The binder covers a patch of aspartate dehydrogenase from Eubacteriales made up of several strands, nearby loops and the start of a helix. The target sequence, which may be just one domain of the enzyme, is: MFQIFKKVQRKPETQNYDPANQKPILRCSICTGEQVAGFKDLHTGKFTDIMLIKDEKDLAAFKKQYGVTEITKEF

The binder is a 117-residue nanobody (VHH), which starts as: EVQLVESGGGLVQPGRSLTLSCAASGSTLSLNEMGWYRQAPGKQRELVAAIIGDSTGYADSVKGRFTISRDNAKNSIYLQMNSLRPEDTALYYCARLNEFSIKPEYWGQGTQVTVSS

Modelled complex:
């Protein structure tokens, strides 16, 4: 008898992002010093702002939420 | 203890070039977030150029003329200054920047650049 999958499916801890088409970027303002984590579309270059990063705690939270292991800083 | 030592300043004619150097010593800190600032007499210290990771940024007044670079093997950063103008006359400072605020945490003593028309 096949018991299909009554285990509680955990919700994904991460939001979807597509590593084949998107690059995680920490965008930095040279004028204000503000940093915003988000994703750059590798085809269009368009940046989608996701989260303001004020300290290491914010950066760690972004990485965990989106399953990001490495992030690149850009101006 | 972080120590930053600038060098390469001098008196030059308009249109000429200079290269400034900043040697870092006594530090376990990376050179990932570094900047050059300048201060003319009677003015506030202003950002000229910054490097964060592999990305560089410039003040509008120097964009296209100045280039910041880093050499990790020499534990140094540089500022190539081309097409110098009298308004570039200032005391130039190397700074280490906070990795999250991008504000200076440590400064050198500065090196004077004088562009004489």
């Amino acid at each position: 008898m096949f018991q299909i999958f009554k285990k509680v499916q955990r919700k994904p801890e991460t939001q979807n992002y597509d590593p084949a088409n998107q690059k995680p970027i920490l965008r930095c303002s040279i004028c204000t010093g503000e940093q915003v984590a988000g994703f750059k579309d590798l085809h269009t270059g368009k940046f989608t702002d996701i989260m303001l990063i004020k300290d290491e705690k914010d950066l760690a939270a972004f990485k965990k939420q989106y399953g990001v292991t490495e992030i690149t800083k850009e101006f | 203890e972080v120590q930053l030592v600038e060098s390469g300043g001098g008196l030059v004619q308009p249109g000429r070039s200079l290269t400034l150097s900043c040697a870092a010593s006594g530090s376990t800190l990376s050179l990932n977030e570094m900047g050059w600032y300048r201060q003319a007499p009677g003015k506030q210290r202003e950002l000229v150029a910054a490097i964060i990771g592999d990305s560089t940024g410039y003040a509008d007044s120097v964009k296209g003329r100045f280039t910041i670079s880093r050499d990790n093997a020499k534990n140094s950063i540089y500022l190539q200054m081309n097409s110098l103008r009298p308004e570039d006359t200032a005391l130039y400072y190397c700074a280490r920047l906070n990795e999250f605020s991008i504000k200076p945490e440590y400064w050198g003593q500065g090196t004077q650049v004088t562009v004489s028309s």

All structures and outcomes here are computed, and none has been confirmed by experiment. Numbering is sequential along each chain and follows no antibody scheme.

At the start, binder E33 in CDR1 forms a salt bridge with target K73, while framework L47 rests on target I30. CDR2 gathers around the target's last residue, F75, and CDR3 reaches target Q35 and the helix. Each trial mutates the binder and is compared with the reference, the best design so far.

Problem 1. What verdict would you give I52A plus E99P for predicted binding?

Solution. Very unfavourable; predicted binding drops sharply. In the reference, I52 in CDR2 lies against target C28, K73 and F75, and E99 in CDR3 makes backbone hydrogen bonds to target Q35 and K73. The variant cannot be placed reliably. Proline lacks an amide hydrogen and restricts the backbone, so it may disrupt those bonds, but the two mutations are not tested separately.

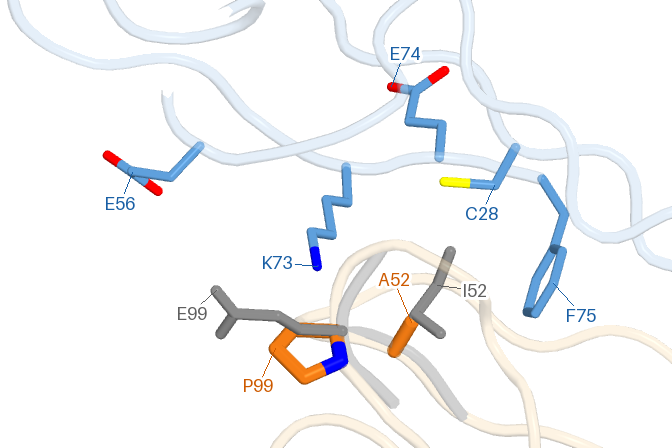
I52A and E99P are overlaid on the reference pose, with old side chains gray, new ones orange, and target residues including C28, K73 and F75 blue. These views use one predicted model apiece and draw its polar contacts as dashes; the discussion ignores those that don't recur across predictions.

Problem 2. Categorise the expected effect of G53D: affinity-enhancing, affinity-reducing or affinity-neutral?

Solution. Affinity-reducing, by prediction. This CDR2 glycine has no consistent contact with the target, and the variant's position is uncertain, so contacts do not explain the result.

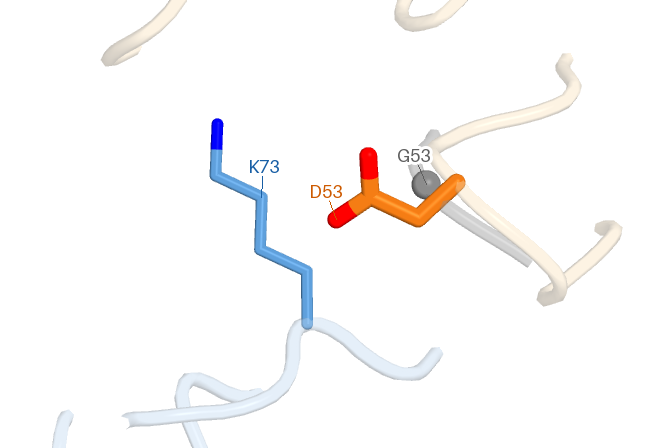
G53D is shown with target K73.

Problem 3. With I52V and E99R, is predicted binding lost, preserved or gained?

Solution. Lost; predicted binding declines steeply, and no dependable arrangement emerges. Valine shortens the side chain that meets target C28, K73 and F75, while arginine brings a positive charge near target K73. Either mutation could be responsible.

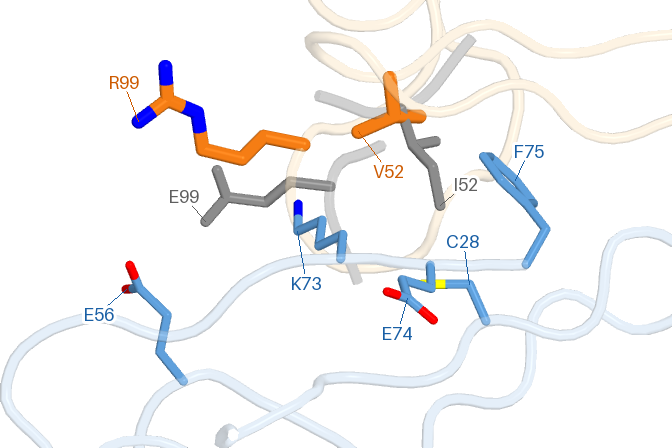
I52V and E99R appear with target C28, E56, K73, E74 and F75.

Problem 4. How would you rate S55A as a modification to binding?

Solution. Harmful, most likely, as computed binding falls. S55 in CDR2 touches target E74 and hydrogen-bonds to the backbone of target F75. The variant has no trustworthy pose, but alanine lacks the hydroxyl, suggesting that the bond helps in this version of the loop.

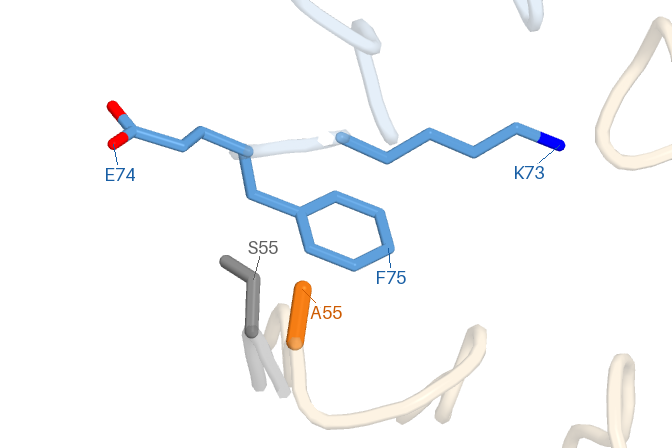
S55A is shown with target K73, E74 and F75.

Problem 5. Relative to the reference, would I51L plus I102V be expected to raise or lower binding?

Solution. Lower it greatly, the prediction says. I51 in CDR2 only grazes target F75, and I102 in CDR3 rests on target G33. Both mutations are conservative, yet the variant finds no convincing placement, and these contacts do not explain so large a drop. The starting design remains the reference.

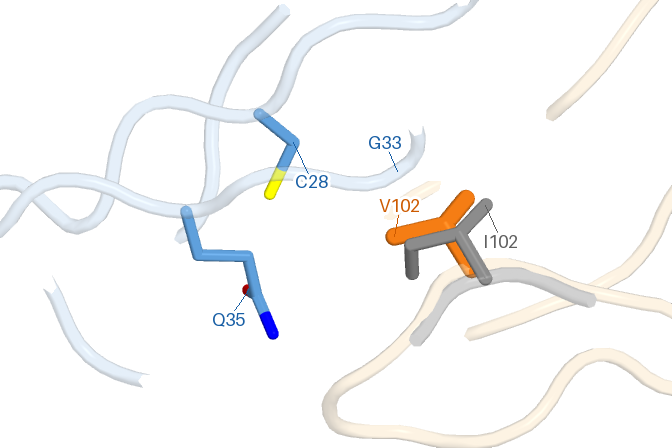
I102V appears with target C28, G33 and Q35.

Problem 6. What is your verdict on E33D, I52A, G53D and S55A together?

Solution. Favourable; predicted binding goes up, and all four mutations enter the reference. Binder D33 keeps the salt bridge to target K73 with a shorter side chain, and D53 now touches that lysine too. A52 retains only target F75 among its former partners, while A55 trades its hydrogen bond and target E74 contact for packing against F75. Binder I102 gains contact with F75 and a backbone-to-backbone hydrogen bond with target G33.

G53D and S55A each hurt alone, so their effects may depend on their neighbours. Smaller side chains perhaps let the loops settle differently, but no single mutation can take the credit.

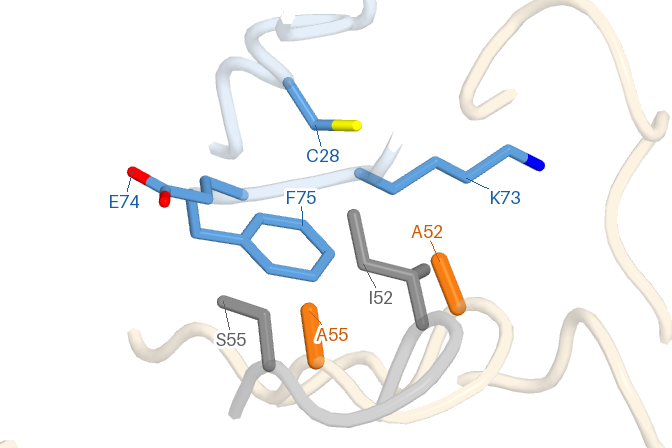
I52A and S55A are shown with target C28, K73, E74 and F75.

Problem 7. Would you class A55L as affinity-enhancing, affinity-reducing or affinity-neutral?

Solution. Strongly affinity-reducing, as modelled. Binder A55 sits against target F75, and the leucine variant cannot be positioned with confidence. A plausible reading is that there is room here only for a small side chain.

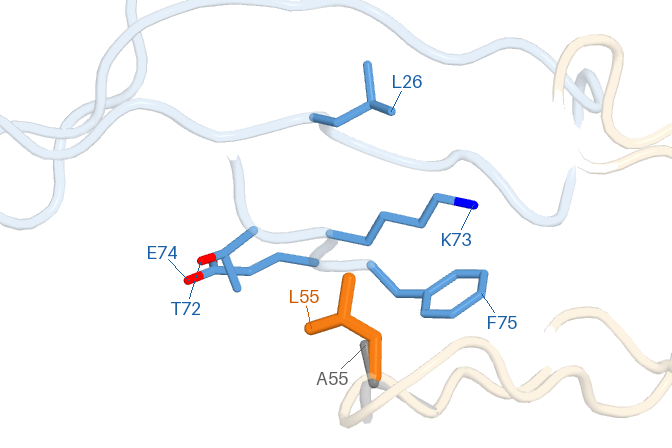
A55L is overlaid on the reference pose beside target L26, T72, K73, E74 and F75.

Problem 8. With T28D and I102G, is predicted binding lost, preserved or gained?

Solution. Gained, by prediction, and both mutations carry forward. Binder position 28 in CDR1 makes no steady contact before or after. I102 lies against target C28, S29, G33 and F75 and hydrogen-bonds to G33, whereas glycine merely brushes target G33 and Q35. Meanwhile, binder A52 takes over from D53 in packing against target K73, and binder S101 meets target K54. A more flexible CDR3 might allow this adjustment, though T28D may also contribute.

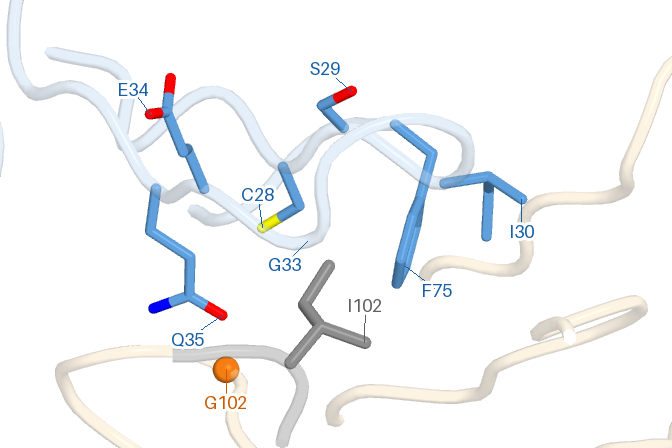
I102G appears with target residues including C28, S29, G33, Q35 and F75.

Problem 9. How does L31I rate as a change to binding?

Solution. Beneficial, most likely; predicted binding improves, and L31I joins the reference. Neither side chain at this CDR1 position consistently touches the target, so contacts leave the gain unexplained. An indirect effect on loop shape is possible.

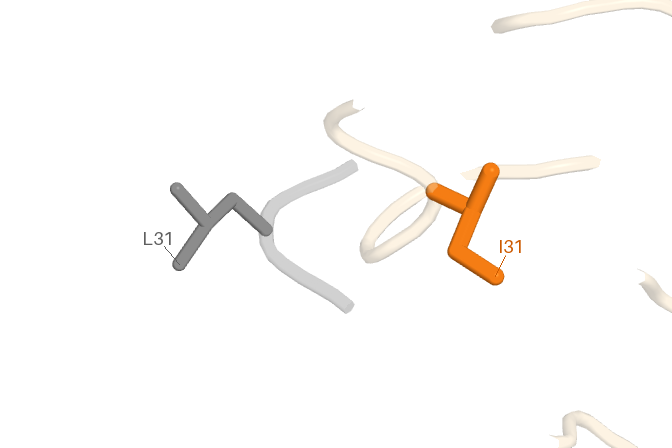
L31I is shown with the old binder overlaid on the new pose and no target residue near enough to draw.

Problem 10. Should G57Y plus F100R raise or lower binding relative to the reference?

Solution. Lower it, and by a large predicted margin. G57 in CDR2 skims target I30 and F75. F100 in CDR3 makes a backbone hydrogen bond to target Q35 and lies across target D55, E56 and L59. The variant has no reliable pose. Despite its acidic residues, that patch may prefer a nonpolar ring to arginine, or the new tyrosine may crowd the interface.

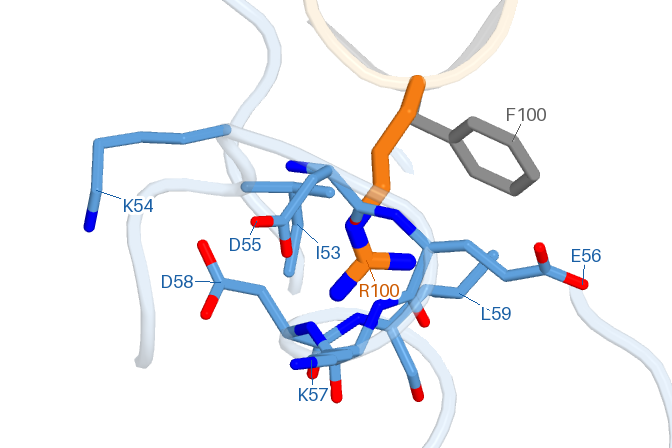
F100R is overlaid on the reference pose beside target residues I53 through L59.

Problem 11. What verdict fits D33A, T56V, G57A and F100L together?

Solution. Very unfavourable; computed binding goes far down. D33A removes the charge that pairs with target K73, and F100L removes the ring beside target L59. In CDR2, T56 and G57 have only glancing contacts, both with target F75 and the latter also with I30. The variant's placement is uncertain, and the loss cannot be assigned to one mutation.

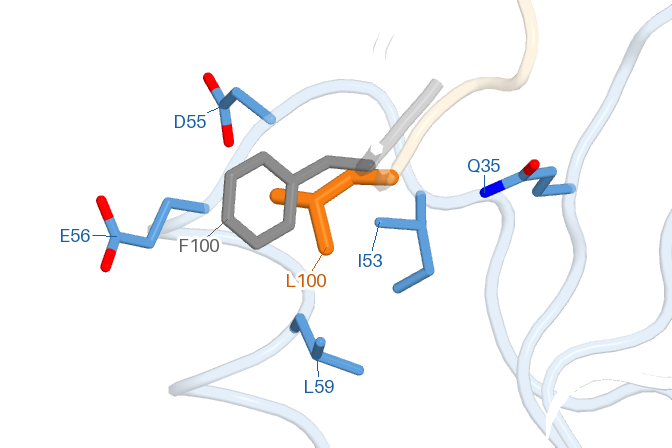
F100L is overlaid on the reference pose with target Q35, I53, D55, E56 and L59.

Problem 12. Is the combination A52I, D53G, A55S and E99P affinity-enhancing, affinity-reducing or affinity-neutral?

Solution. It is predicted to be strongly affinity-reducing. Three mutations restore the starting CDR2 residues near target K73 and F75, while proline again replaces a residue that hydrogen-bonds to target Q35 and K73. No credible pose results. Proline is a reasonable suspect, but undoing the CDR2 changes could also matter.

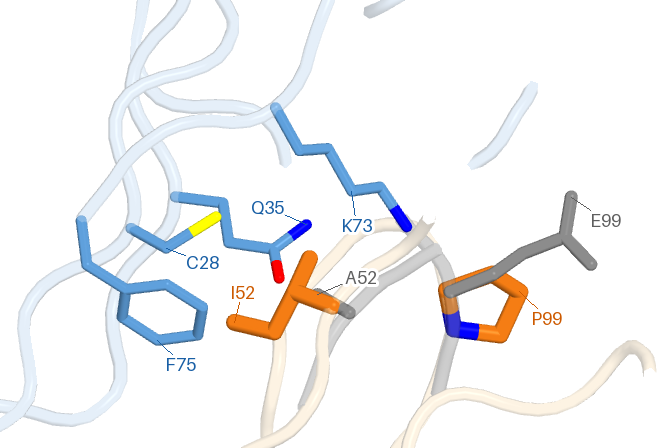
E99P and A52I are overlaid on the reference pose with target C28, Q35, K73 and F75.

Problem 13. With G57M, Y58E, E99Q and F100W, is predicted binding lost, preserved or gained?

Solution. Lost; predicted binding declines heavily, and the binder shifts. In CDR2, M57 now presses on target I30 and F75, while E58 loses tyrosine's faint contact with I30. Binder Q99 keeps the backbone bond to target Q35 but not to K73. W100 spreads over target I53 through E56 and L59, yet loses its own bond to Q35. Binder L47 and S101 also leave target I30 and K54, respectively. The larger side chains may gain local contact at the expense of the overall fit.

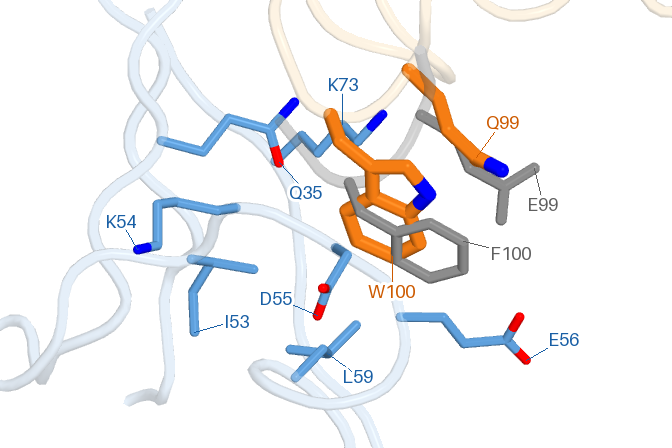
F100W and E99Q appear with target residues including Q35, D55, E56, L59 and K73.

Problem 14. What rating does D33L earn for binding?

Solution. Very harmful, according to the prediction. Binder L33 reaches target F75, but the salt bridge to target K73 is gone. Because this mutation stands alone, it suggests that pairing with the lysine is worth much more than the added nonpolar contact.

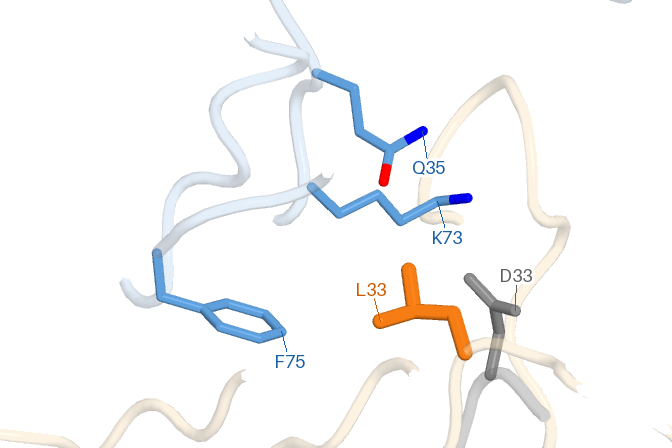
D33L is shown with target Q35, K73 and F75.

Problem 15. Compared with the reference, would you expect F100H to raise or lower binding?

Solution. Lower it sharply, as computed. Histidine keeps the backbone bond to target Q35 and still lies on target D55, E56 and L59, so the contacts alone do not explain the drop. Its smaller, more polar ring may be a poorer partner for L59 and costlier to bury.

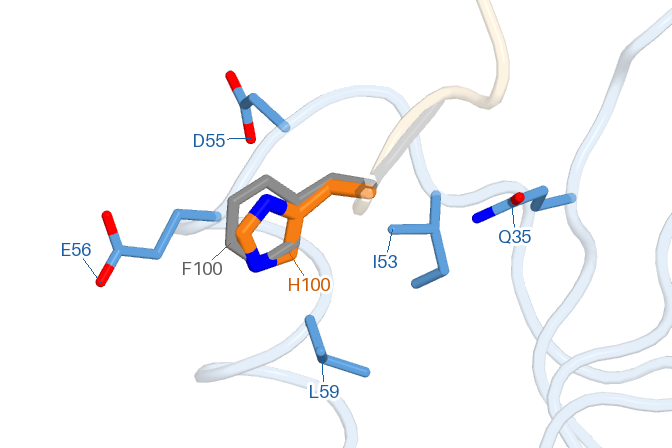
F100H appears with target Q35, I53, D55, E56 and L59.

Problem 16. What verdict would you give D33N plus G102L?

Solution. Unfavourable; predicted binding goes down. Neutral N33 makes a hydrogen bond to target K73 in place of the salt bridge, and L102 rests on target C28, G33 and Q35, where glycine makes little contact. Binder D53 and A55 replace A52 against K73. The lost charge is a plausible cause, consistent with D33L, although G102L may share the blame.

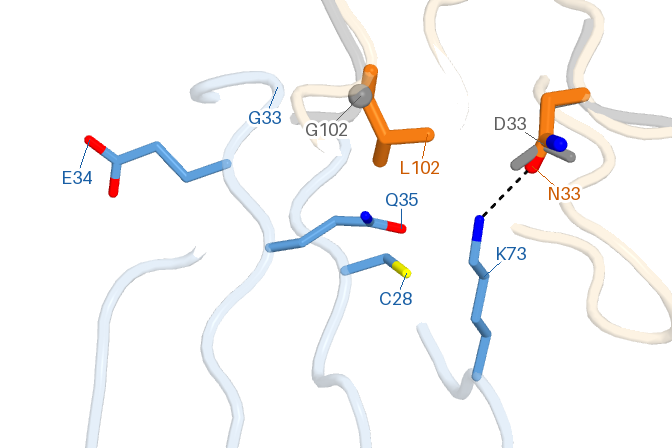
G102L and D33N are shown with target C28, G33, E34, Q35 and K73.

The best design overall comes from trial 9 and carries T28D, L31I, E33D, I52A, G53D, S55A and I102G. Its predicted binding is far better than that of the start, and its interface is modelled with confidence.

Its sequence is: EVQLVESGGGLVQPGRSLTLSCAASGSDLSINDMGWYRQAPGKQRELVAAIADDATGYADSVKGRFTISRDNAKNSIYLQMNSLRPEDTALYYCARLNEFSGKPEYWGQGTQVTVSS

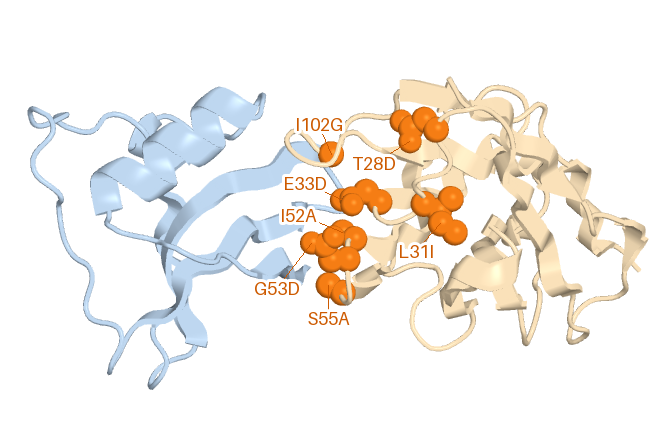
The final complex shows the target in pale blue and the binder in pale orange, with side chains that differ from the start as orange spheres.

The predictions favour a binder with an acidic residue at position 33 to pair with target K73, and phenylalanine at 100 to cover target D55, E56 and L59. Single mutations support both choices. They also favour keeping the backbone hydrogen bonds of binder E99 and F100, though E99 is only ever changed alongside other residues.

Around target F75, the preferred binder surface is small and nonpolar, with alanines at 50, 52 and 55; the last two succeed as part of a set with D33 and D53. Binder L47 on target I30 and S101 on target K54 complete the interface. Binder I31, and D28 together with G102, are favoured despite little or no direct contact.

The predictions argue against removing the binder's charge at 33, adding bulk at 55 or replacing F100. More tentatively, since the evidence comes from combined mutations, they disfavour proline at 99 and larger side chains at 57.